The target is a DUF6894 domain-containing protein from an unclassified Sphingobium, and the sequence used may represent one domain of it. The site combines one face of a helix with neighbouring strands and loops, and mixes nonpolar side chains with several acidic ones.

Target sequence: MARYYFHVRDRSGISLDPEGVLLPDFAAARDYAIAGARSLICEEISRGVLDLGGSIQIADEHGQTIFILSFDEAVSHPED

The starting binder is a nanobody (VHH) of 123 residues: QVQLVETGGGLVQAGGSLRLSCVASGGTSGIQIMGWFRQAPGKERDFVAGILTINDNTYYQDSVKGRFTISRDNAKNTVYLQMNSLKPEDTAVYYCKADVPRRSGGSYFYGVWGRGTLVTVSS

Predicted starting complex, target first:
Amino acid sequence: MARYYFHVRDRSGISLDPEGVLLPDFAAARDYAIAGARSLICEEISRGVLDLGGSIQIADEHGQTIFILSFDEAVSHPED
Amino acid sequence: QVQLVETGGGLVQAGGSLRLSCVASGGTSGIQIMGWFRQAPGKERDFVAGILTINDNTYYQDSVKGRFTISRDNAKNTVYLQMNSLKPEDTAVYYCKADVPRRSGGSYFYGVWGRGTLVTVSS
Repeated sequence: MARYYFHVRDRSGISLDPEGVLLPDFAAARDYAIAGARSLICEEISRGVLDLGGSIQIADEHGQTIFILSFDEAVSHPED
Repeated sequence: QVQLVETGGGLVQAGGSLRLSCVASGGTSGIQIMGWFRQAPGKERDFVAGILTINDNTYYQDSVKGRFTISRDNAKNTVYLQMNSLKPEDTAVYYCKADVPRRSGGSYFYGVWGRGTLVTVSS
């Protein structure tokens, strides 16, 4: 179990996560980031705007970026 | 705005049980994690238990494993904390938290907190 930070980059710049989220492991952190990216994309579509060039940077409690999820990856097609 | 209301706190003897409830209202469809934290007098707020809404995976602080169980009722947007084998060191204000990865007003919300419910465990 560790605290993960979810920083968001889009056309407006980067929005830092000041609080972080306690999650059981990285797999849970990645799933949470996927859900977050999809939620952000849905909000943009509701405003008539879409920018899949954004991303979520997952950082550890030491401030190191350990994964970058692009919005495009969050809505990627099924393999089949 | 998501709002959280905790209930179920009270006074209980050591070895006893309590069940806390947290009801979420407002824009609850974006909630991805619900959990419980606690704050004893003079201490920082500490994690107790969490549940991921996507798959109901649960996780616990080591000090409560085997004694506390987090669960939720999908139909009522409610999360519960069943606390068994209570000890005086479990005395704290218990807070519900919902994690919602979304943009609001040009910034991102990642967590919403309830007001808390007091649990007192007497020896």

Residues are numbered sequentially along each chain, without an antibody scheme. All structures are computed, and effects on binding are estimated from those models rather than measured. Each variant is built on and compared with the template, the best design so far, and every change is in the binder.

The first variant, p.Gln32Asp/p.Ile33Gln in CDR1, has a strongly negative predicted effect. In the template, binder Gln32 rests against target Tyr32 and Ala35, and binder Ile33 against target Leu23 and Tyr32. The variant cannot be placed reliably, so its contacts are unknown. A carboxylate and an amide are probably poor partners for this largely nonpolar patch.

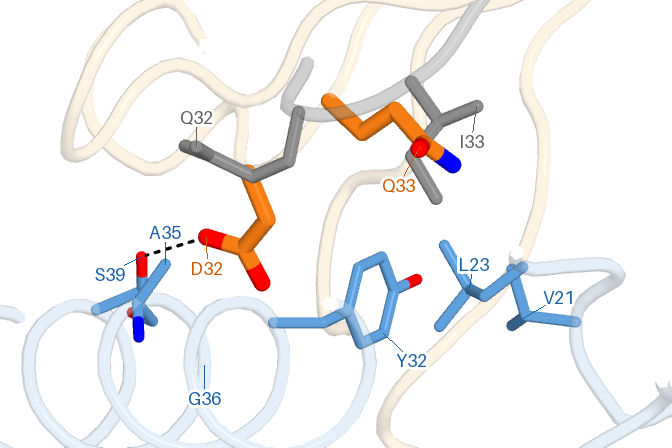
The changes p.Gln32Asp/p.Ile33Gln, with old side chains in gray, new ones in orange and target residues, including Leu23, Tyr32 and Ala35, in blue. Here and below, any dashes link polar atoms that lie close in one sampled model; the discussion ignores those that don't recur across predictions.

For p.Ile33Ser/p.Asp99Leu/p.Pro101Asp, spanning CDR1 and CDR3, the predicted effect is also strongly negative. All three original residues touch target Tyr32. Binder Asp99 also meets target Val21, while binder Pro101 covers target Gly36 and hydrogen-bonds through its backbone to target Ser39. No dependable complex emerges, plausibly because serine removes nonpolar bulk and the new aspartate brings charge against the helix.

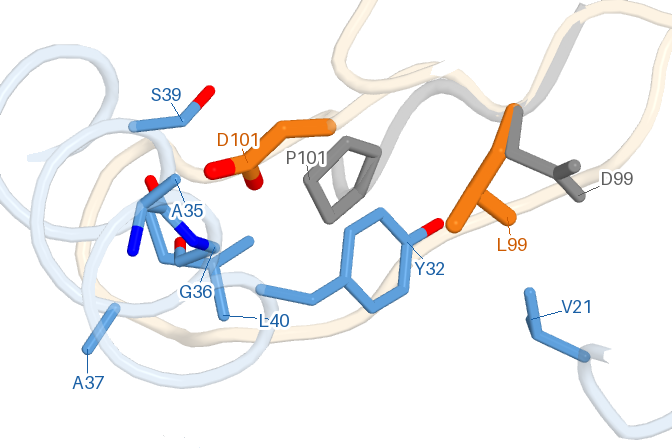
The changes p.Asp99Leu/p.Pro101Asp, laid onto the template's pose, with target Val21, Tyr32, Gly36 and Ser39.

The variant p.Leu52Val/p.Tyr59Leu/p.Tyr110Ser gives a large negative predicted effect and an uncertain placement. Binder Leu52 in CDR2 only grazes target Ala28, and binder Tyr110 in CDR3 has no consistent partner. Binder Tyr59 in CDR2, however, lies across target Met1, Leu22, Leu23 and Pro24 and hydrogen-bonds to the Leu22 backbone. Losing its ring and hydroxyl is a likely cause, although the changes are not separated.

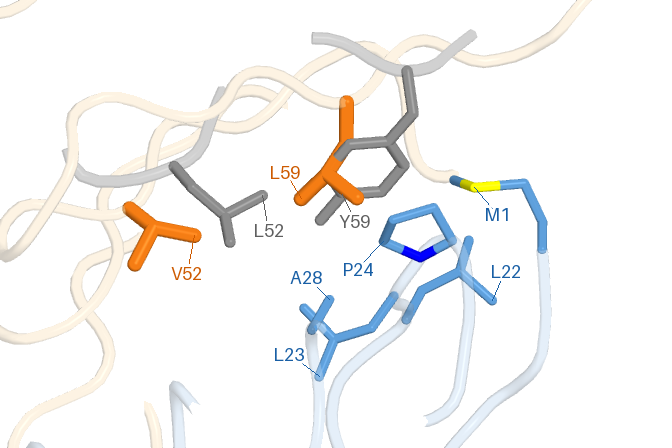
The changes p.Leu52Val/p.Tyr59Leu beside target Met1, Leu22, Pro24 and Ala28.

With p.Gln32Trp/p.Tyr108Leu, the predicted effect is negative. The tryptophan touches target Ala35 and Ser39 but leaves target Tyr32. In CDR3, the leucine keeps target Val8 and Leu40 and adds Phe6, Gly36 and Ile56, but gives up the tyrosine's contact with target Ser15 and its hydrogen bond to Asp10. The binder shifts, gaining other CDR3 contacts while its Ile33 loses target Leu23 and its Tyr59 loses packing against target Met1 and Leu22. The gains apparently do not repay the losses.

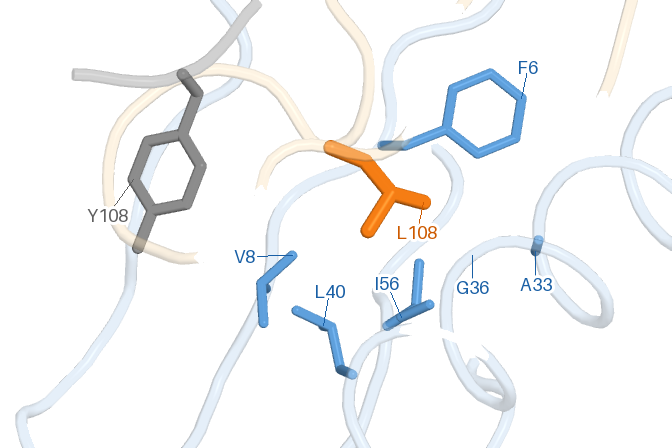
The change p.Tyr108Leu, with the old binder laid onto the new pose, among target Phe6, Val8, Leu40 and Ile56.

The predicted effect of p.Gln32Leu/p.Arg103Tyr is positive, and this variant becomes the template. Leucine meets the same target residues as glutamine, Tyr32 and Ala35, with a nonpolar side chain. In CDR3, binder Arg103 forms a salt bridge with target Asp10 but sits near the like charge of target Arg47, whereas tyrosine lies against target Glu43. Better-matched packing, relief of repulsion or both may outweigh the loss of that bridge, of backbone hydrogen bonds to target Glu43 and Ser39, and of binder Pro101's contact with target Tyr32.

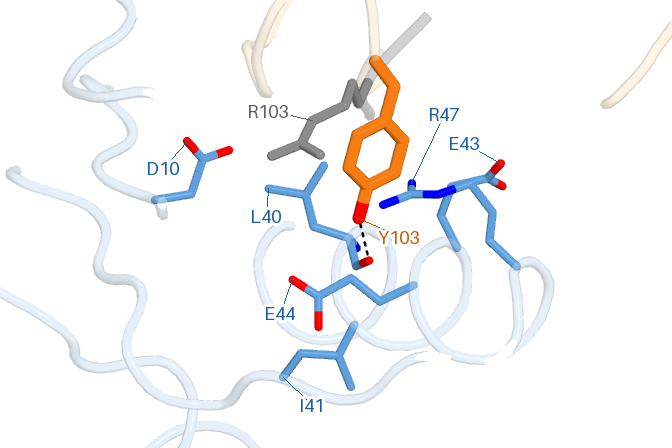
The change p.Arg103Tyr near target Asp10, Glu43, Glu44 and Arg47.

On this template, p.Gly30Asp/p.Leu32His/p.Tyr59Gln has a strongly negative predicted effect. Binder Gly30 in CDR1, which just brushes target Ser39, acquires a charge, and the leucine against target Tyr32 and Ala35 becomes a polar ring. Glutamine can hydrogen-bond but lacks the flat surface that tyrosine offers target Met1 and Leu22 to Pro24. With no reliable model of the complex, any of these could be responsible.

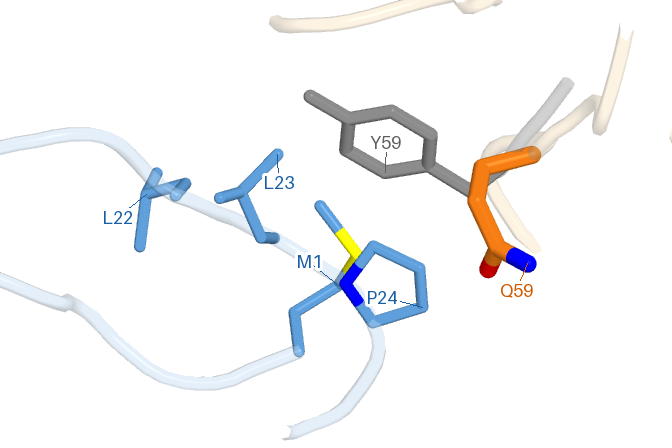
The change p.Tyr59Gln beside target Met1, Leu22, Leu23 and Pro24.

A large negative effect is likewise predicted for p.Tyr59Ala/p.Tyr103Ala/p.Ser107Tyr. The alanines remove the rings that meet the target around Leu22 and at Glu43, while a bulky ring replaces binder Ser107, a CDR3 residue without a stable contact. The binder finds no clear position, suggesting that the added tyrosine cannot compensate for those removed.

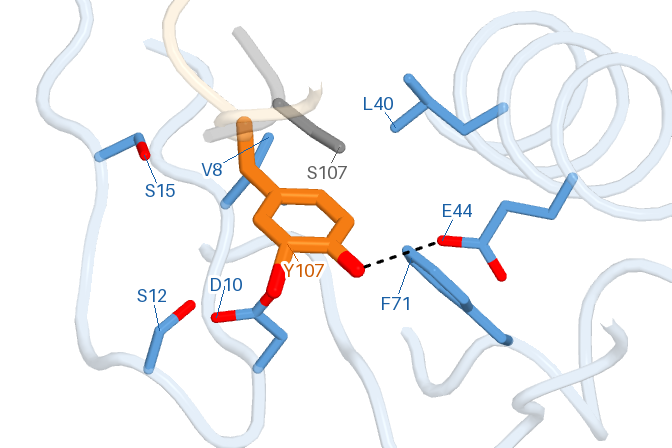
The change p.Ser107Tyr with target Val8, Asp10, Ser15 and Leu40.

For p.Leu32Asn/p.Ile33Gln, the predicted effect is negative. Asparagine retains the leucine's partners, adds target Gly36 and hydrogen-bonds to the backbone of target Tyr32. Glutamine keeps target Tyr32 but loses Leu23. Other binder residues gain contacts along the helix, yet binder Tyr59 loses both its packing and its hydrogen bond at target Leu22. Additional helix contacts seem a poor exchange for that hold on the strand.

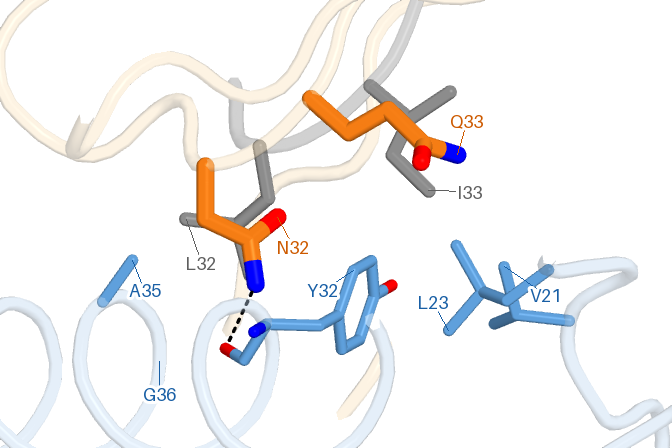
The changes p.Leu32Asn/p.Ile33Gln near target Leu23, Tyr32, Ala35 and Gly36.

The combination p.Leu32Asp/p.Ile54Asp/p.Phe109Tyr is strongly negative in its predicted effect, leaving the docking unresolved. In the template, binder Phe109 in CDR3 sits among target Phe6, Val8, Tyr32, Gly36 and Ile56, where a hydroxyl may be costly to bury. Binder Ile54 in CDR2 lightly touches target Asp31 and Ala35, so aspartate there risks repulsion. The other aspartate again puts charge beside target Tyr32 and Ala35.

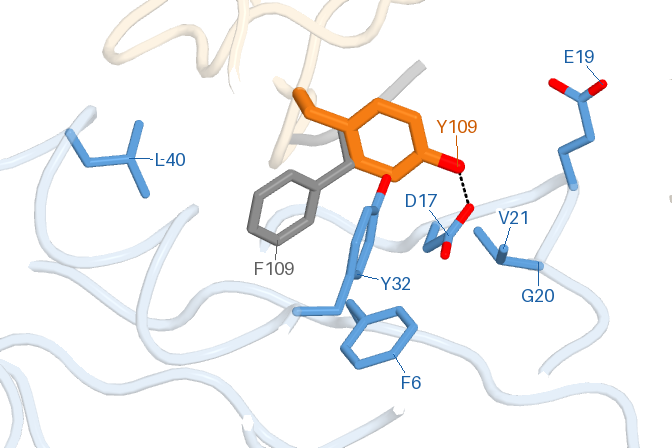
The change p.Phe109Tyr among target Phe6, Asp17, Tyr32 and Leu40.

The CDR2 pair p.Leu52His/p.Tyr59Met produces a large negative predicted effect. Histidine replaces a leucine that rests on target Ala28. Methionine, though nonpolar, has neither the tyrosine's ring nor a hydroxyl to offer the backbone of target Leu22. The model settles on no trustworthy arrangement, which hints that hydrophobicity alone is insufficient at binder position 59, although the histidine may contribute.

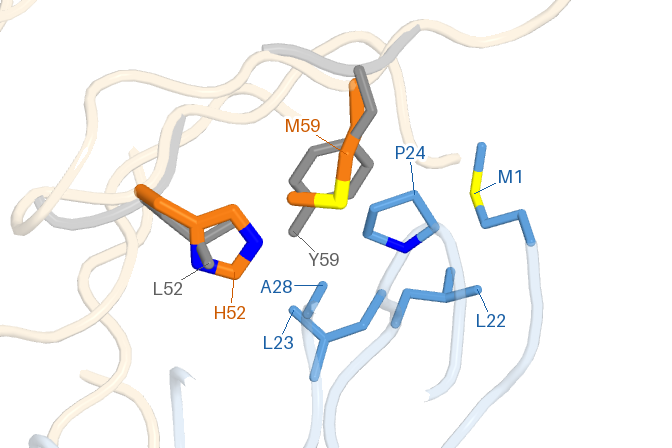
The changes p.Leu52His/p.Tyr59Met, laid onto the template's pose, with target Met1, Leu22, Pro24 and Ala28.

With p.Ile33Asn/p.Asp99Asn/p.Tyr103Asp, the predicted effect is again strongly negative. Binder Ile33 and Asp99 both touch target Tyr32 in the template, and binder Tyr103 lies against target Glu43. The new contacts cannot be assigned with confidence, but lost nonpolar packing at binder position 33 and an acid facing a glutamate are plausible liabilities.

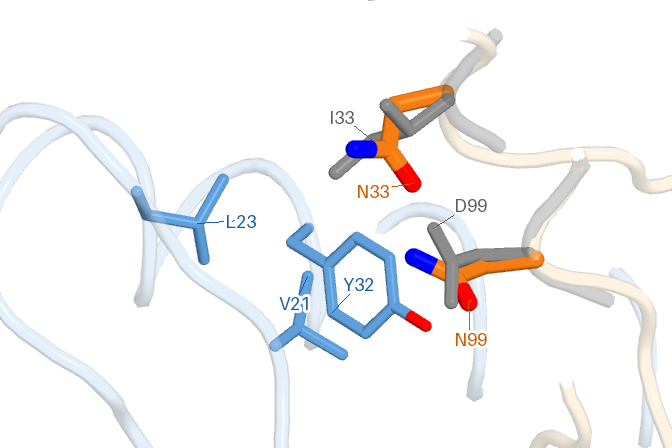
The changes p.Ile33Asn/p.Asp99Asn, laid onto the template's pose, with target Val21, Leu23 and Tyr32.

The CDR3 variant p.Pro101Ile/p.Tyr108Arg/p.Gly111Arg has a positive predicted effect and is carried forward as the template. Isoleucine keeps the proline's contact with target Leu40 and adds Gly36. Where binder Tyr108 touches target Ser15, arginine lies along target Val8 and forms a salt bridge with Asp10. Binder Gly111 scarcely reaches target Glu19, whereas arginine packs against it, pairs with target Asp17 and hydrogen-bonds to target Tyr32. CDR2 also gains contacts with target Asp31 and Ala35, while binder Phe109 loses target Gly36 and Ile56. Charge complementarity with the acidic loop probably helps, though no single change can be credited.

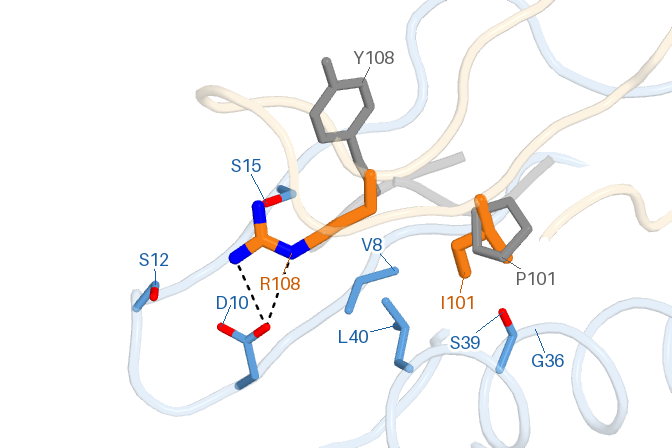
The changes p.Pro101Ile/p.Tyr108Arg near target Val8, Asp10, Gly36 and Leu40.

The predicted effect of p.Lys97Arg/p.Arg108His, also in CDR3, is roughly neutral, and the template is retained. Arginine preserves the lysine's salt bridge with target Glu19 and adds a hydrogen bond to the backbone of target Gly20. Histidine keeps target Val8 and trades the bridge to Asp10 for packing against target Leu40 and a hydrogen bond to Ser15. Either both changes are tolerated or their effects cancel.

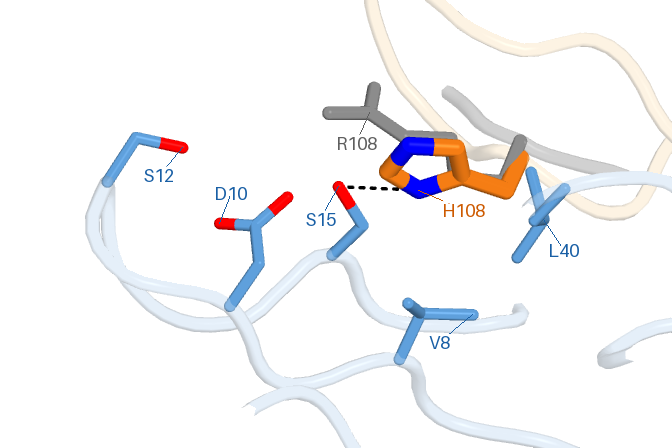
The change p.Arg108His with target Val8, Asp10, Ser15 and Leu40.

For p.Leu32Ile/p.Val100Gly, the predicted effect is positive, making this the new template. Isoleucine stays on target Tyr32 and Ala35 but leaves Gly36. Binder Val100 in CDR3 has no persistent partner, and glycine only skims target Tyr32, so these local contacts do not explain the gain. Elsewhere, binder Phe109 picks up target Ser15, Leu16 and Pro18, while binder Ile33 and Leu52 lose their packing against target Leu23 and Ala28, respectively. Glycine may let CDR3 settle differently against the target loop.

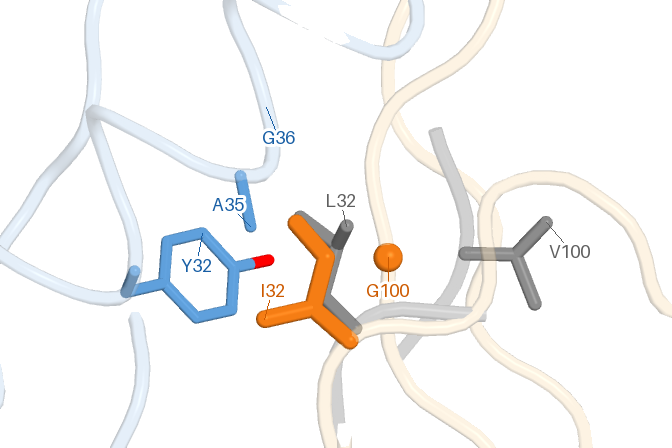
The changes p.Leu32Ile/p.Val100Gly beside target Tyr32, Ala35 and Gly36.

A strongly negative effect is predicted for p.Ile32Asn/p.Tyr59Val/p.Gly100Ile. Asparagine keeps the isoleucine's partners and adds a hydrogen bond to the backbone of target Tyr32. Valine still touches target Met1 and Pro24, but loses Leu23 and the hydrogen bond to the Leu22 backbone. Binder Ile100 makes no lasting contact, and binder Phe109 loses target Pro18. A reduced hold on the strand again looks important, and a less flexible CDR3 may add to the cost.

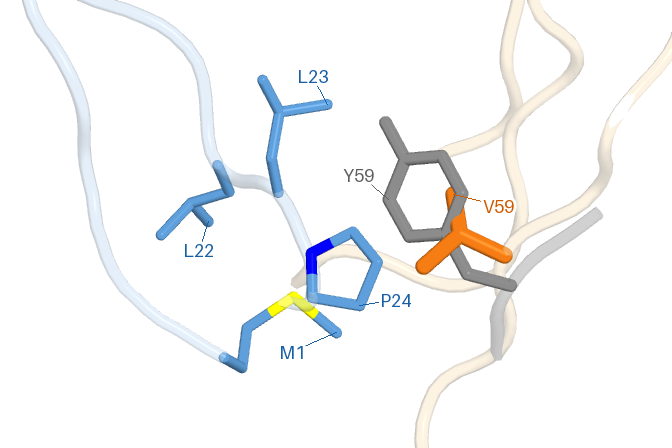
The change p.Tyr59Val near target Met1, Leu22, Leu23 and Pro24.

The variant p.Leu52Gln/p.Ile54Pro/p.Arg102Leu has a negative predicted effect. Glutamine turns a marginal contact into a hydrogen bond with the backbone of target Ala28, and the new CDR3 leucine packs against target Glu43, which the arginine only grazes. Proline, however, loses the isoleucine's packing against target Ile34 and Ala35. Binder Asp99 also stops packing against target Tyr32, and binder Tyr103 loses a hydrogen bond to target Glu44. These losses appear to outweigh the additions.

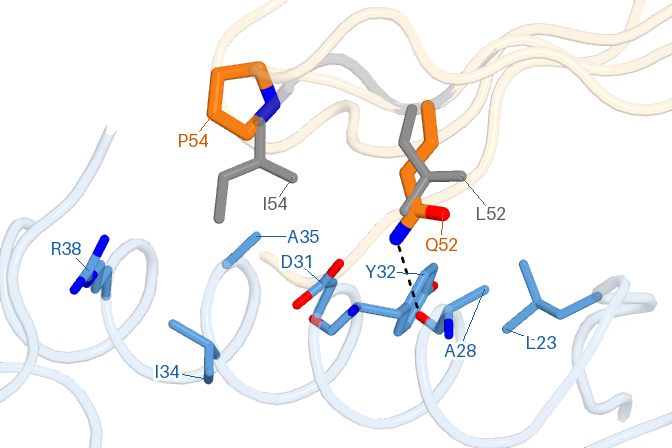
The changes p.Leu52Gln/p.Ile54Pro with target Ala28, Asp31, Ile34 and Ala35.

The best design overall carries p.Gln32Ile/p.Val100Gly/p.Pro101Ile/p.Arg103Tyr/p.Tyr108Arg/p.Gly111Arg relative to the start. The combined predicted effect is strongly positive, and the interface is modelled with confidence.

Final sequence: QVQLVETGGGLVQAGGSLRLSCVASGGTSGIIIMGWFRQAPGKERDFVAGILTINDNTYYQDSVKGRFTISRDNAKNTVYLQMNSLKPEDTAVYYCKADGIRYSGGSRFYRVWGRGTLVTVSS

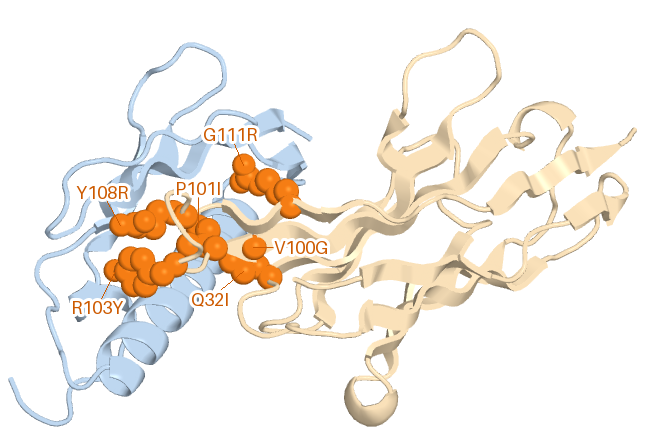
The whole final complex, with the target in pale blue, the binder in pale orange and side chains that differ from the start as orange spheres.

Against the target helix, the predictions favor medium-sized aliphatic side chains: isoleucine at binder positions 32, 33, 54 and 101, together covering target Tyr32, Ile34, Ala35, Gly36 and Leu40. They also favor keeping binder Tyr59, which combines ring packing with a hydrogen bond to the backbone of target Leu22, near the contact made by binder framework residue Phe47. Every variant replacing Tyr59 fares much worse, although none changes it alone. In CDR3, the preferred pattern is glycine at 100, tyrosine at 103 against target Leu40, Glu43 and Glu44, and phenylalanine at 109 against target Phe6, Val8 and the adjoining loop.

Facing the acidic loop, the models favor basic side chains, with binder Lys97, Arg108 and Arg111 pairing with target Glu19, Asp10 and Asp17, respectively. Arginine at 97 together with histidine at 108 does about as well. Binder Asn55 and Asp99 add hydrogen bonds to target Asp31 and Tyr32. As far as combined changes allow a judgement, the predictions argue against polar replacements for binder Ile33, new acidic residues facing the helix, proline at binder position 54, and contacts gained at the expense of the hold around target Leu22.